The target is a DUF1876 domain-containing protein from Cellulomonas: MSHPWDVTVYLVETPDAARGPLTQAHAVLASADGTTLDGYGRARVPGETDDTTARHALAVAGALRDLARRLTLEAGERSGLEREELATAC

The starting antibody Fv, numbered sequentially along each chain, is: VH: EVQLLESGGGLEQPGGSLRLSCVVSGFTVLKAHMNWVRQAPGKGLEWVAIIRLFGTNTYHADSVKGRFTISRDDSKNTLFLQMNNLRAEDTAVYYCTTMGVPTPFLLDGFWGQGTLVTVSS VL: DIVMTQSPLSLPVSPGEPASISCRSTQSLLFSDNNYLDWYLQKPGQSPQLLIYLADERASGVPDRFSGSGSGTYFTLKISRVEAEDFGVYYCVQSLQYPYTFGQGTKLEIK

A model of the two together, with the target as the first chain:
């Protein structure tokens, strides 16, 4: 059987003269039952290197990793697994 | 431009009920984590409940679980808090707020002006 | 529940002086390389306003005299030079897990 689970990652760029531009990523997982969970990632590249694609990828990867860890914790709370058991699953 | 306007507070007896509303303008409530946070007179802040962006999942503080229910009506761009079986310790100013990490849809943390709920016999 | 403890609870300071407020959590707030700790200011008679999110990111429009630092279980908010508009009550809050929990507040007041 097929259950669609959609992940959408939203990006925003924030200038910061002192620390360099910040890319923030917010990954939202929508389950078929209408529940959502989200993860957050961020990346900076100070100064002169303009590899926006790499910065975006790092922020997105961080958000997806955060989301995956949160999803694992949510699954464990529903099934009664201890935090230590879930840590090895991540 | 962004406004969160709470209403529905007032005086109630213990065991009574109230329904708080938060009418939102400047952004779509579905696109934000919407929270209720309360502040008892002269006291600090206490998180009460959240309904997550794009979803139907809600979470409540233990002190209100089973008595309060957060919900939203996307067609009216309005957040609600149904408060049942009120107790004296529920006396507080109730804030509607986005809290948390800003998202591309939602800028900074926005807070309403609050609505006062007083529970006394 | 994660308990957040702020220190000091009252901080008298003269305008132009630095201020430092600490926040300690009973569990690590570090998760996926992010510390889920925010700082708010509530000025007298006003609603709270976000200053710092994820321990060290300034919210939009917040002056650079405000800075946040720390990781894990110990966090600090610093004001390099207190201005008249900075007085009020500062709260830290963790947003790692439900229930979200606030510190008790630190009242920054004129010495």
């Amino acid at each position: 059987m097929s259950h669609p689970w959609d992940v959408t990652v939203y990006l925003v760029e924030t200038p910061d003269a002192a620390r360099g531009p910040l890319t923030q990523a917010h990954a939202v997982l929508a389950s078929a039952d209408g529940t959502t969970l989200d993860g957050y990632g961020r990346a900076r590249v100070p100064g002169e290197t303009d590899d926006t694609t790499a910065r975006h990828a790092l922020a997105v990867a961080g958000a997806l990793r955060d989301l995956a860890r949160r999803l694992t914790l949510e699954a464990g709370e529903r099934s009664g697994l201890e935090r230590e058991e879930l840590a090895t699953a991540c | 431009e962004v406004q969160l306007l709470e209403s529905g507070g007032g005086l109630e007896q213990p065991g009574g009920s109230l329904r708080l509303s938060c009418v939102v303008s400047g952004f779509t409530v579905l696109k934000a984590h919407m929270n209720w946070v309360r502040q008892a007179p002269g006291k600090g802040l206490e998180w009460v409940a959240i309904i997550r962006l794009f979803g139907t999942n809600t979470y409540h503080a233990d002190s209100v679980k089973g008595r309060f229910t957060i919900s939203r009506d996307d067609s009216k761009n309005t957040l609600f808090l149904q408060m049942n079986n009120l107790r004296a310790e529920d006396t507080a100013v109730y804030y509607c707020t986005t809290m948390g990490v800003p998202t591309p849809f939602l800028l900074d943390g926005f807070w309403g002006q609050g609505t006062l709920v007083t529970v006394s016999s | 529940d994660i308990v957040m403890t702020q220190s000091p609870l009252s901080l008298p300071v003269s305008p132009g002086e630095p201020a430092s407020i600490s926040c300690r959590s009973t569990q690590s707030l570090l998760f996926s390389d992010n510390n889920y700790l925010d700082w708010y200011l509530q000025k007298p008679g006003q609603s709270p306003q976000l200053l710092i999110y994820l321990a060290d990111e300034r919210a939009s429009g917040v002056p650079d005299r405000f800075s946040g630092s720390g990781s894990g279980t110990y966090f600090t908010l610093k004001i390099s030079r207190v201005e008249a508009e900075d007085f009020g009550v500062y709260y830290c809050v963790q947003s790692l897990q439900y229930p979200y929990t606030f510190g008790q507040g630190t009242k920054l007041e004129i010495k």

All structures and binding effects here are model predictions, not experimental findings.

Heavy Thr103 in CDR-H3 rests against target His26, and light Phe31 in CDR-L1 lies across the target's helical Asp66, Arg69, Arg70 and Leu73. After heavy T103S and light F31Y, how does binding compare with the parent, the best design so far?

It is predicted to be comparable, so the parent stays. Ser103 hydrogen-bonds to His26 through its backbone, while Tyr31 only grazes the helix. A gain and a loss may be cancelling.

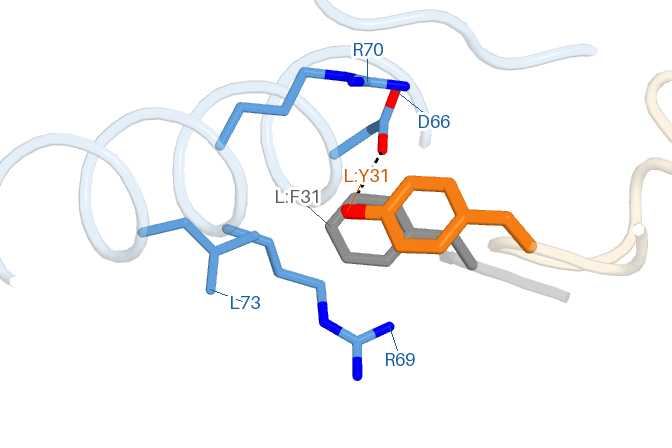
Light F31Y near target Asp66, Arg69, Arg70 and Leu73, with the old side chain gray, the new one orange and target residues blue. These views use one predicted model apiece and draw its polar contacts as dashes; some don't hold up in repeat predictions, and the text doesn't count them.

Heavy Phe54 in CDR-H2 leans on Tyr10 in a target strand. Is heavy F54S favourable or unfavourable?

Neither; it looks neutral in the model and is not kept. Serine gives up Tyr10 and just brushes target Gly34 and Thr36. New CDR-H3 contacts with target Tyr40 and Val12 may compensate.

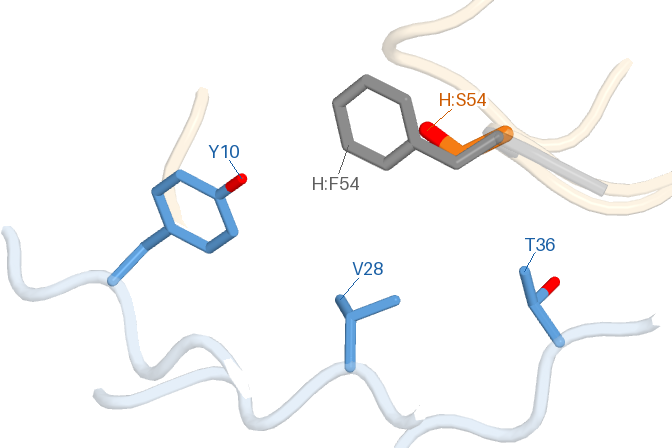
Heavy F54S with target Tyr10, Val28 and Thr36.

Heavy Pro104 in CDR-H3 covers target Tyr10, Val12 and His26, while light Leu54 in CDR-L2 meets target Tyr40 and Arg42. Do heavy P104F and light L54Y impair binding?

No, predicted binding is intact, but the parent stays. Phe104 retains only Tyr10 and Tyr54 only Arg42, so the larger rings reach less of the target.

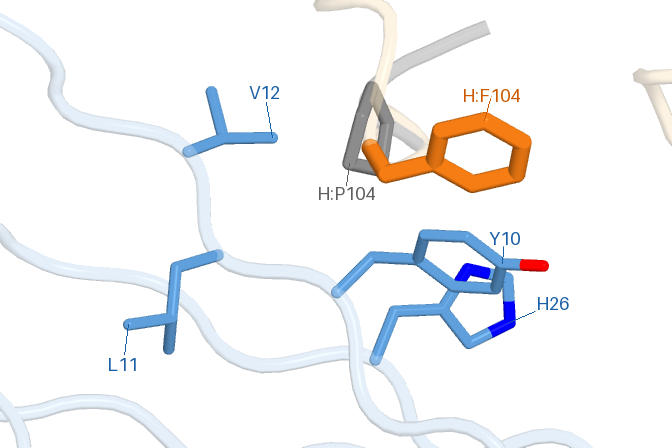
Heavy P104F with target Tyr10, Leu11, Val12 and His26.

Light Gln27 in CDR-L1 has no lasting contact with the target. Does the light Q27R variant hold on as well as the parent?

Yes, about as well by prediction, and it is not adopted. Arginine finds no steady partner either, which probably explains the indifference.

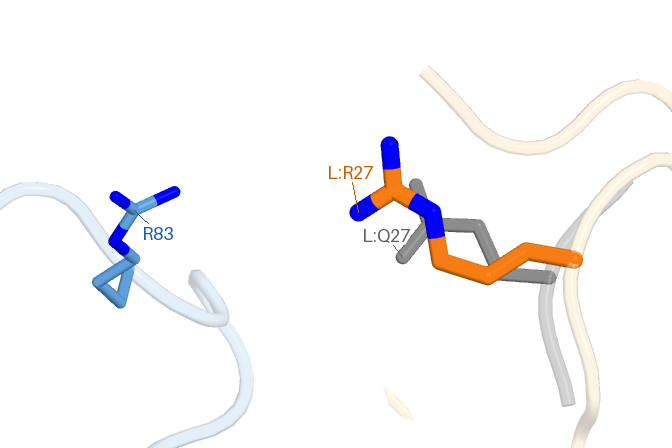
Light Q27R with target Arg83.

Heavy Arg52 in CDR-H2 runs along a target strand, hydrogen-bonding to the Thr36 backbone, touching Leu37 and forming a salt bridge with Asp38. Following heavy R52K, how does binding compare?

It is predicted to be better, and this variant becomes the parent. Lysine keeps only the Asp38 salt bridge, so the contacts do not explain the gain. Its slimmer charged tip may simply fit more easily.

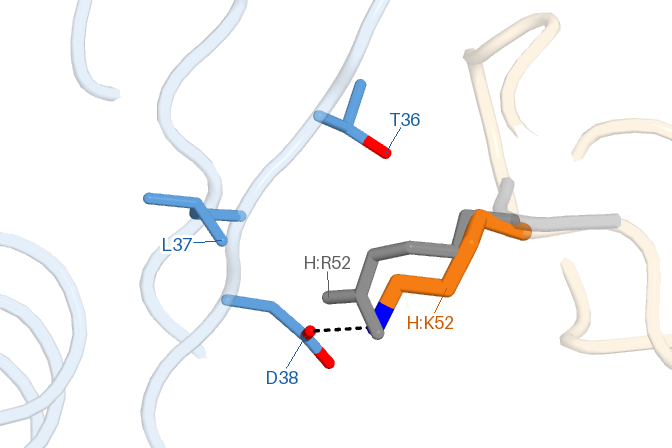
Heavy R52K with target Thr36, Leu37 and Asp38.

Light Glu57 in CDR-L2 forms salt bridges with target Arg19, Arg42 and Arg44. Is light E57P favourable or unfavourable?

The prediction is unfavourable, so it is dropped. Proline touches target Leu22 and Arg42 but carries no charge, likely leaving the arginine cluster less well compensated.

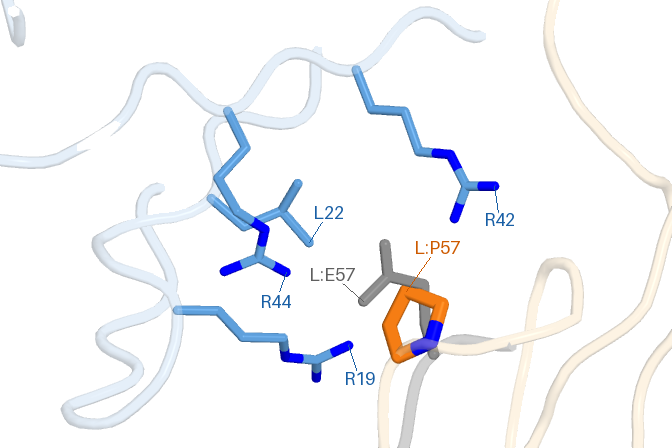
Light E57P with target Arg19, Leu22, Arg42 and Arg44.

Light Asp33 in CDR-L1 makes only glancing contact with target Arg42 and Arg65 in this parent. Does light D33W impair binding?

Yes, modelled binding is impaired, and the parent stays. Tryptophan merely skims Arg42, and heavy-chain contacts shift, with losses at target Tyr10, Val12 and His26. Even a loosely placed acid probably suits this positive patch better than a bulky ring.

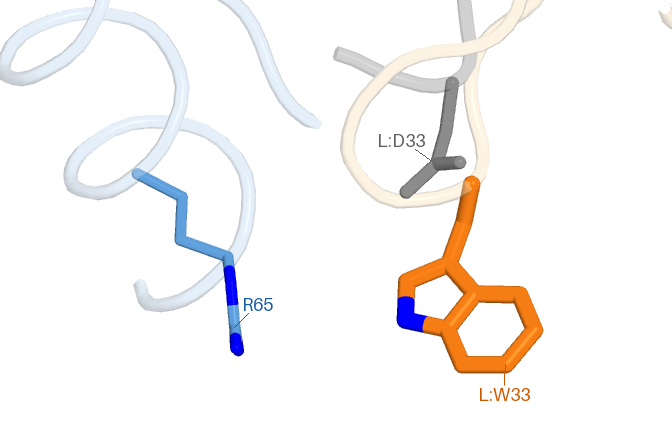
Light D33W with target Arg65.

Heavy Leu53 in CDR-H2 sits against target His26 and hydrogen-bonds through its backbone to target Thr36. Does the heavy L53I variant hold on as well?

Yes, and it is predicted to hold better, making it the new parent. Isoleucine makes the same contacts, so they offer no explanation. Branching nearer the backbone might steady the loop or improve the fit.

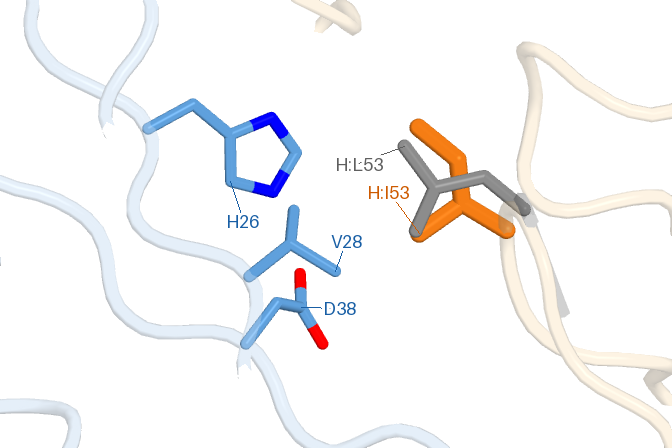
Heavy L53I with target His26, Val28 and Asp38.

Heavy Thr103 now only brushes target His26. Following heavy T103S alone, how does binding compare?

The model finds it comparable, and threonine stays. Serine touches His26 just as lightly, suggesting that threonine's methyl group contributes little.

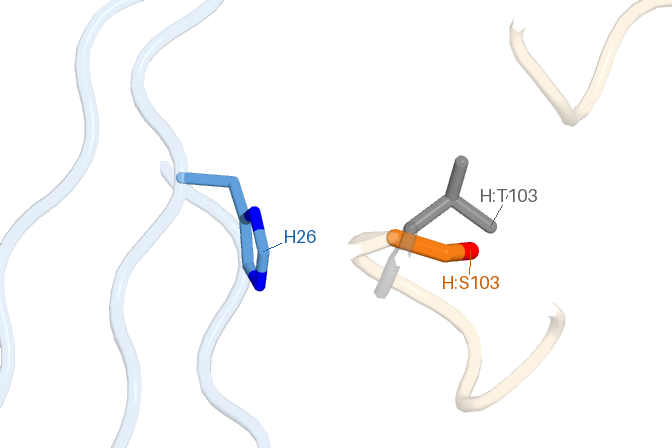
Heavy T103S with target His26.

Heavy Pro104 contacts target Tyr10 and His26, while light Leu96 in CDR-L3 grazes target Arg70. Are heavy P104V and light L96M favourable or unfavourable?

Together they are predicted to be favourable, and both enter the parent. Val104 nestles among Tyr10, Val12, Gln24 and His26, and the Met96 backbone hydrogen-bonds to Arg70, although light Asn34 and Tyr36 lose hydrogen bonds. A compact hydrophobic group plausibly suits these strands, but neither substitution can be credited alone.

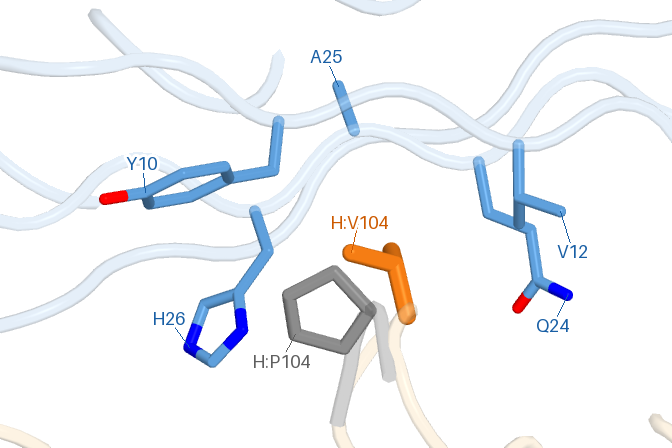
Heavy P104V with target Tyr10, Val12, Gln24, Ala25 and His26.

Heavy Lys52 pairs with target Asp38, and heavy Ile53 touches target His26 while its backbone bonds to Thr36. Do heavy K52R and I53V impair binding?

Yes, severely in the prediction, and both are discarded. Arg52 keeps the salt bridge and Val53 the backbone bond, but the shorter valine loses His26. Light-chain hydrogen bonds to target Asp66 and Gln24 also go. The result fits the earlier preference for lysine, though either substitution could be responsible.

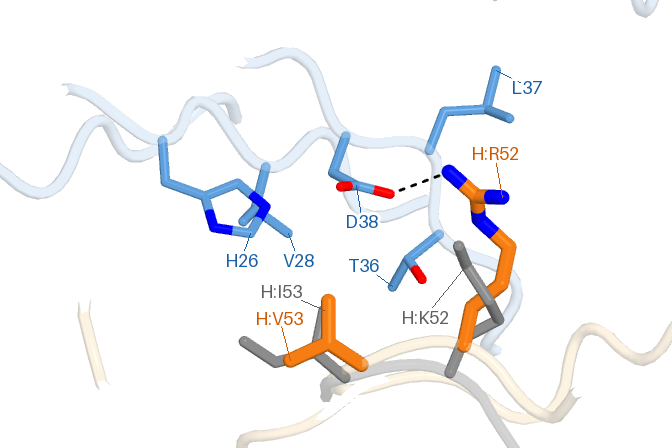
Heavy K52R and I53V with target His26, Val28, Thr36, Leu37 and Asp38.

Heavy Lys52 has its salt bridge to target Asp38, and light Met96 its backbone bond to target Arg70. With heavy K52R and light M96F, does the variant hold on as well?

No, it is predicted to hold far less well, and the parent stays. Arg52 still reaches Asp38 but comes near the like-charged Arg70. Phe96 engages target Arg69 instead of Arg70, and light Phe31 loses Arg70 and Leu73. Repulsion and a displaced grip on the helix are both plausible and cannot be separated.

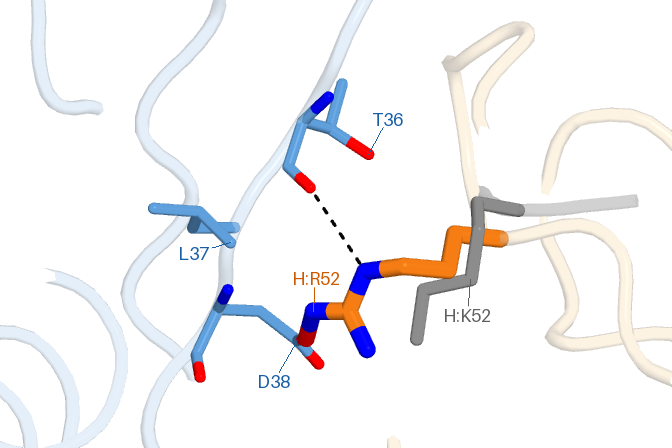
Heavy K52R with target Thr36, Leu37 and Asp38.

Light Phe31 lies against target Arg69, Arg70 and Leu73. Following light F31Y alone, how does binding compare?

Predicted binding is far worse, so phenylalanine stays. Tyrosine contacts Asp66 and Arg69, abandoning Arg70 and Leu73, while light Ser32 and Met96 lose their hydrogen bonds to the helix. The hydroxyl may be hard to accommodate here. This substitution looked harmless alongside heavy T103S in the starting design, so its cost apparently depends on context.

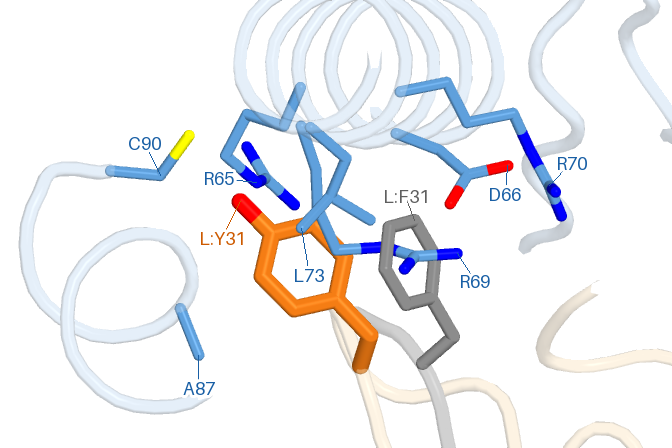
Light F31Y with target Arg65, Asp66, Arg69, Arg70 and Leu73.

Light Ser32 in CDR-L1 sits close to target Asp66 and hydrogen-bonds to it. Is light S32W favourable or unfavourable?

It is strongly unfavourable in the model and is not kept. Tryptophan loses that bond and leans on target Arg65, while light Phe31 slips off Arg70 and Leu73. The large ring probably pushes the loop out of position.

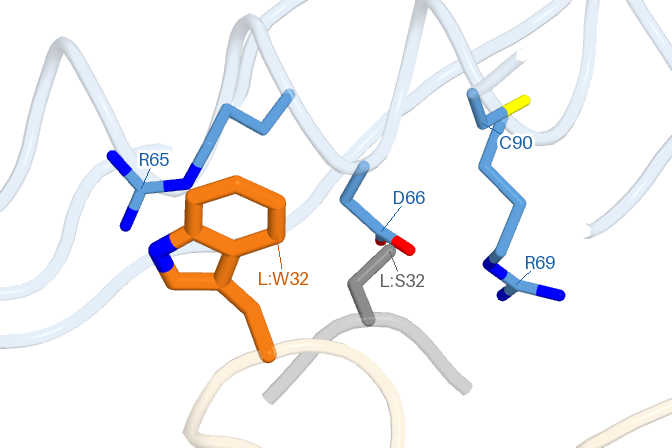
Light S32W with target Arg65, Asp66 and Arg69.

Heavy Thr103 touches target His26, and light Glu57 pairs with target Arg19, Arg42 and Arg44. Do heavy T103Q and light E57V impair binding?

Yes, predicted binding falls sharply, and neither is retained. Gln103 only skims His26 and target Tyr40, while Val57 trades the salt bridges for contact with target Leu22. Losing the acid is a likely cause, as with proline, though glutamine may share the blame.

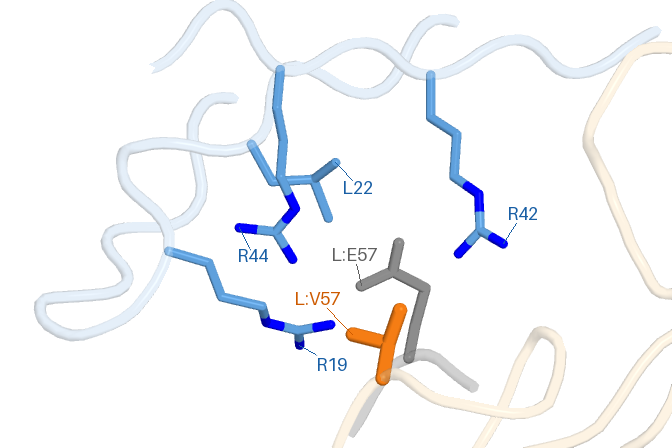
Light E57V with target Arg19, Leu22, Arg42 and Arg44.

The best design carries heavy R52K, L53I and P104V with light L96M. It has a confidently modelled interface and is predicted to bind far better than the start: VH: EVQLLESGGGLEQPGGSLRLSCVVSGFTVLKAHMNWVRQAPGKGLEWVAIIKIFGTNTYHADSVKGRFTISRDDSKNTLFLQMNNLRAEDTAVYYCTTMGVPTVFLLDGFWGQGTLVTVSS VL: DIVMTQSPLSLPVSPGEPASISCRSTQSLLFSDNNYLDWYLQKPGQSPQLLIYLADERASGVPDRFSGSGSGTYFTLKISRVEAEDFGVYYCVQSMQYPYTFGQGTKLEIK

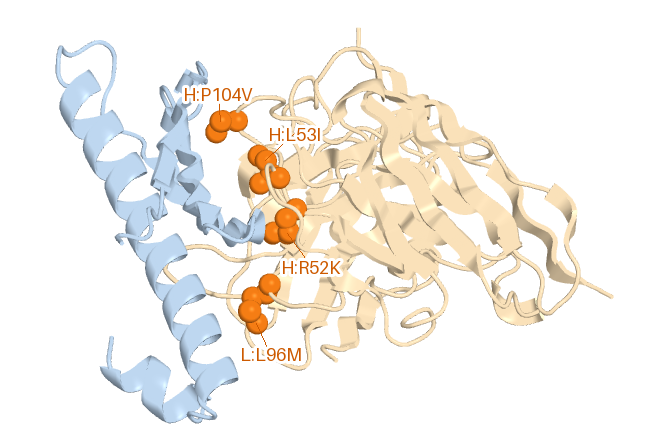
The final complex, with the target pale blue, the binder pale orange and side chains that differ from the start as orange spheres.

What does this target want from a binder? Along its strands, the predictions favour lysine over arginine at heavy 52, facing Asp38, and isoleucine at heavy 53, against His26. Valine at heavy 104 covers Tyr10, Val12, Gln24 and His26, though its predicted benefit appears only together with light Met96. Heavy 54 tolerates serine, as does heavy 103.

Around the target's arginines, the predictions favour acids: glutamate at light 57 for Arg19, Arg42 and Arg44, and aspartate at light 33 near Arg65. On the helix they favour phenylalanine at light 31 and a small hydrogen-bonding serine at light 32 for Asp66, with the light 96 backbone reaching Arg70. They argue against removing those acids, placing tryptophan at light 32 or 33, or adding a hydroxyl to light Phe31 in the final design.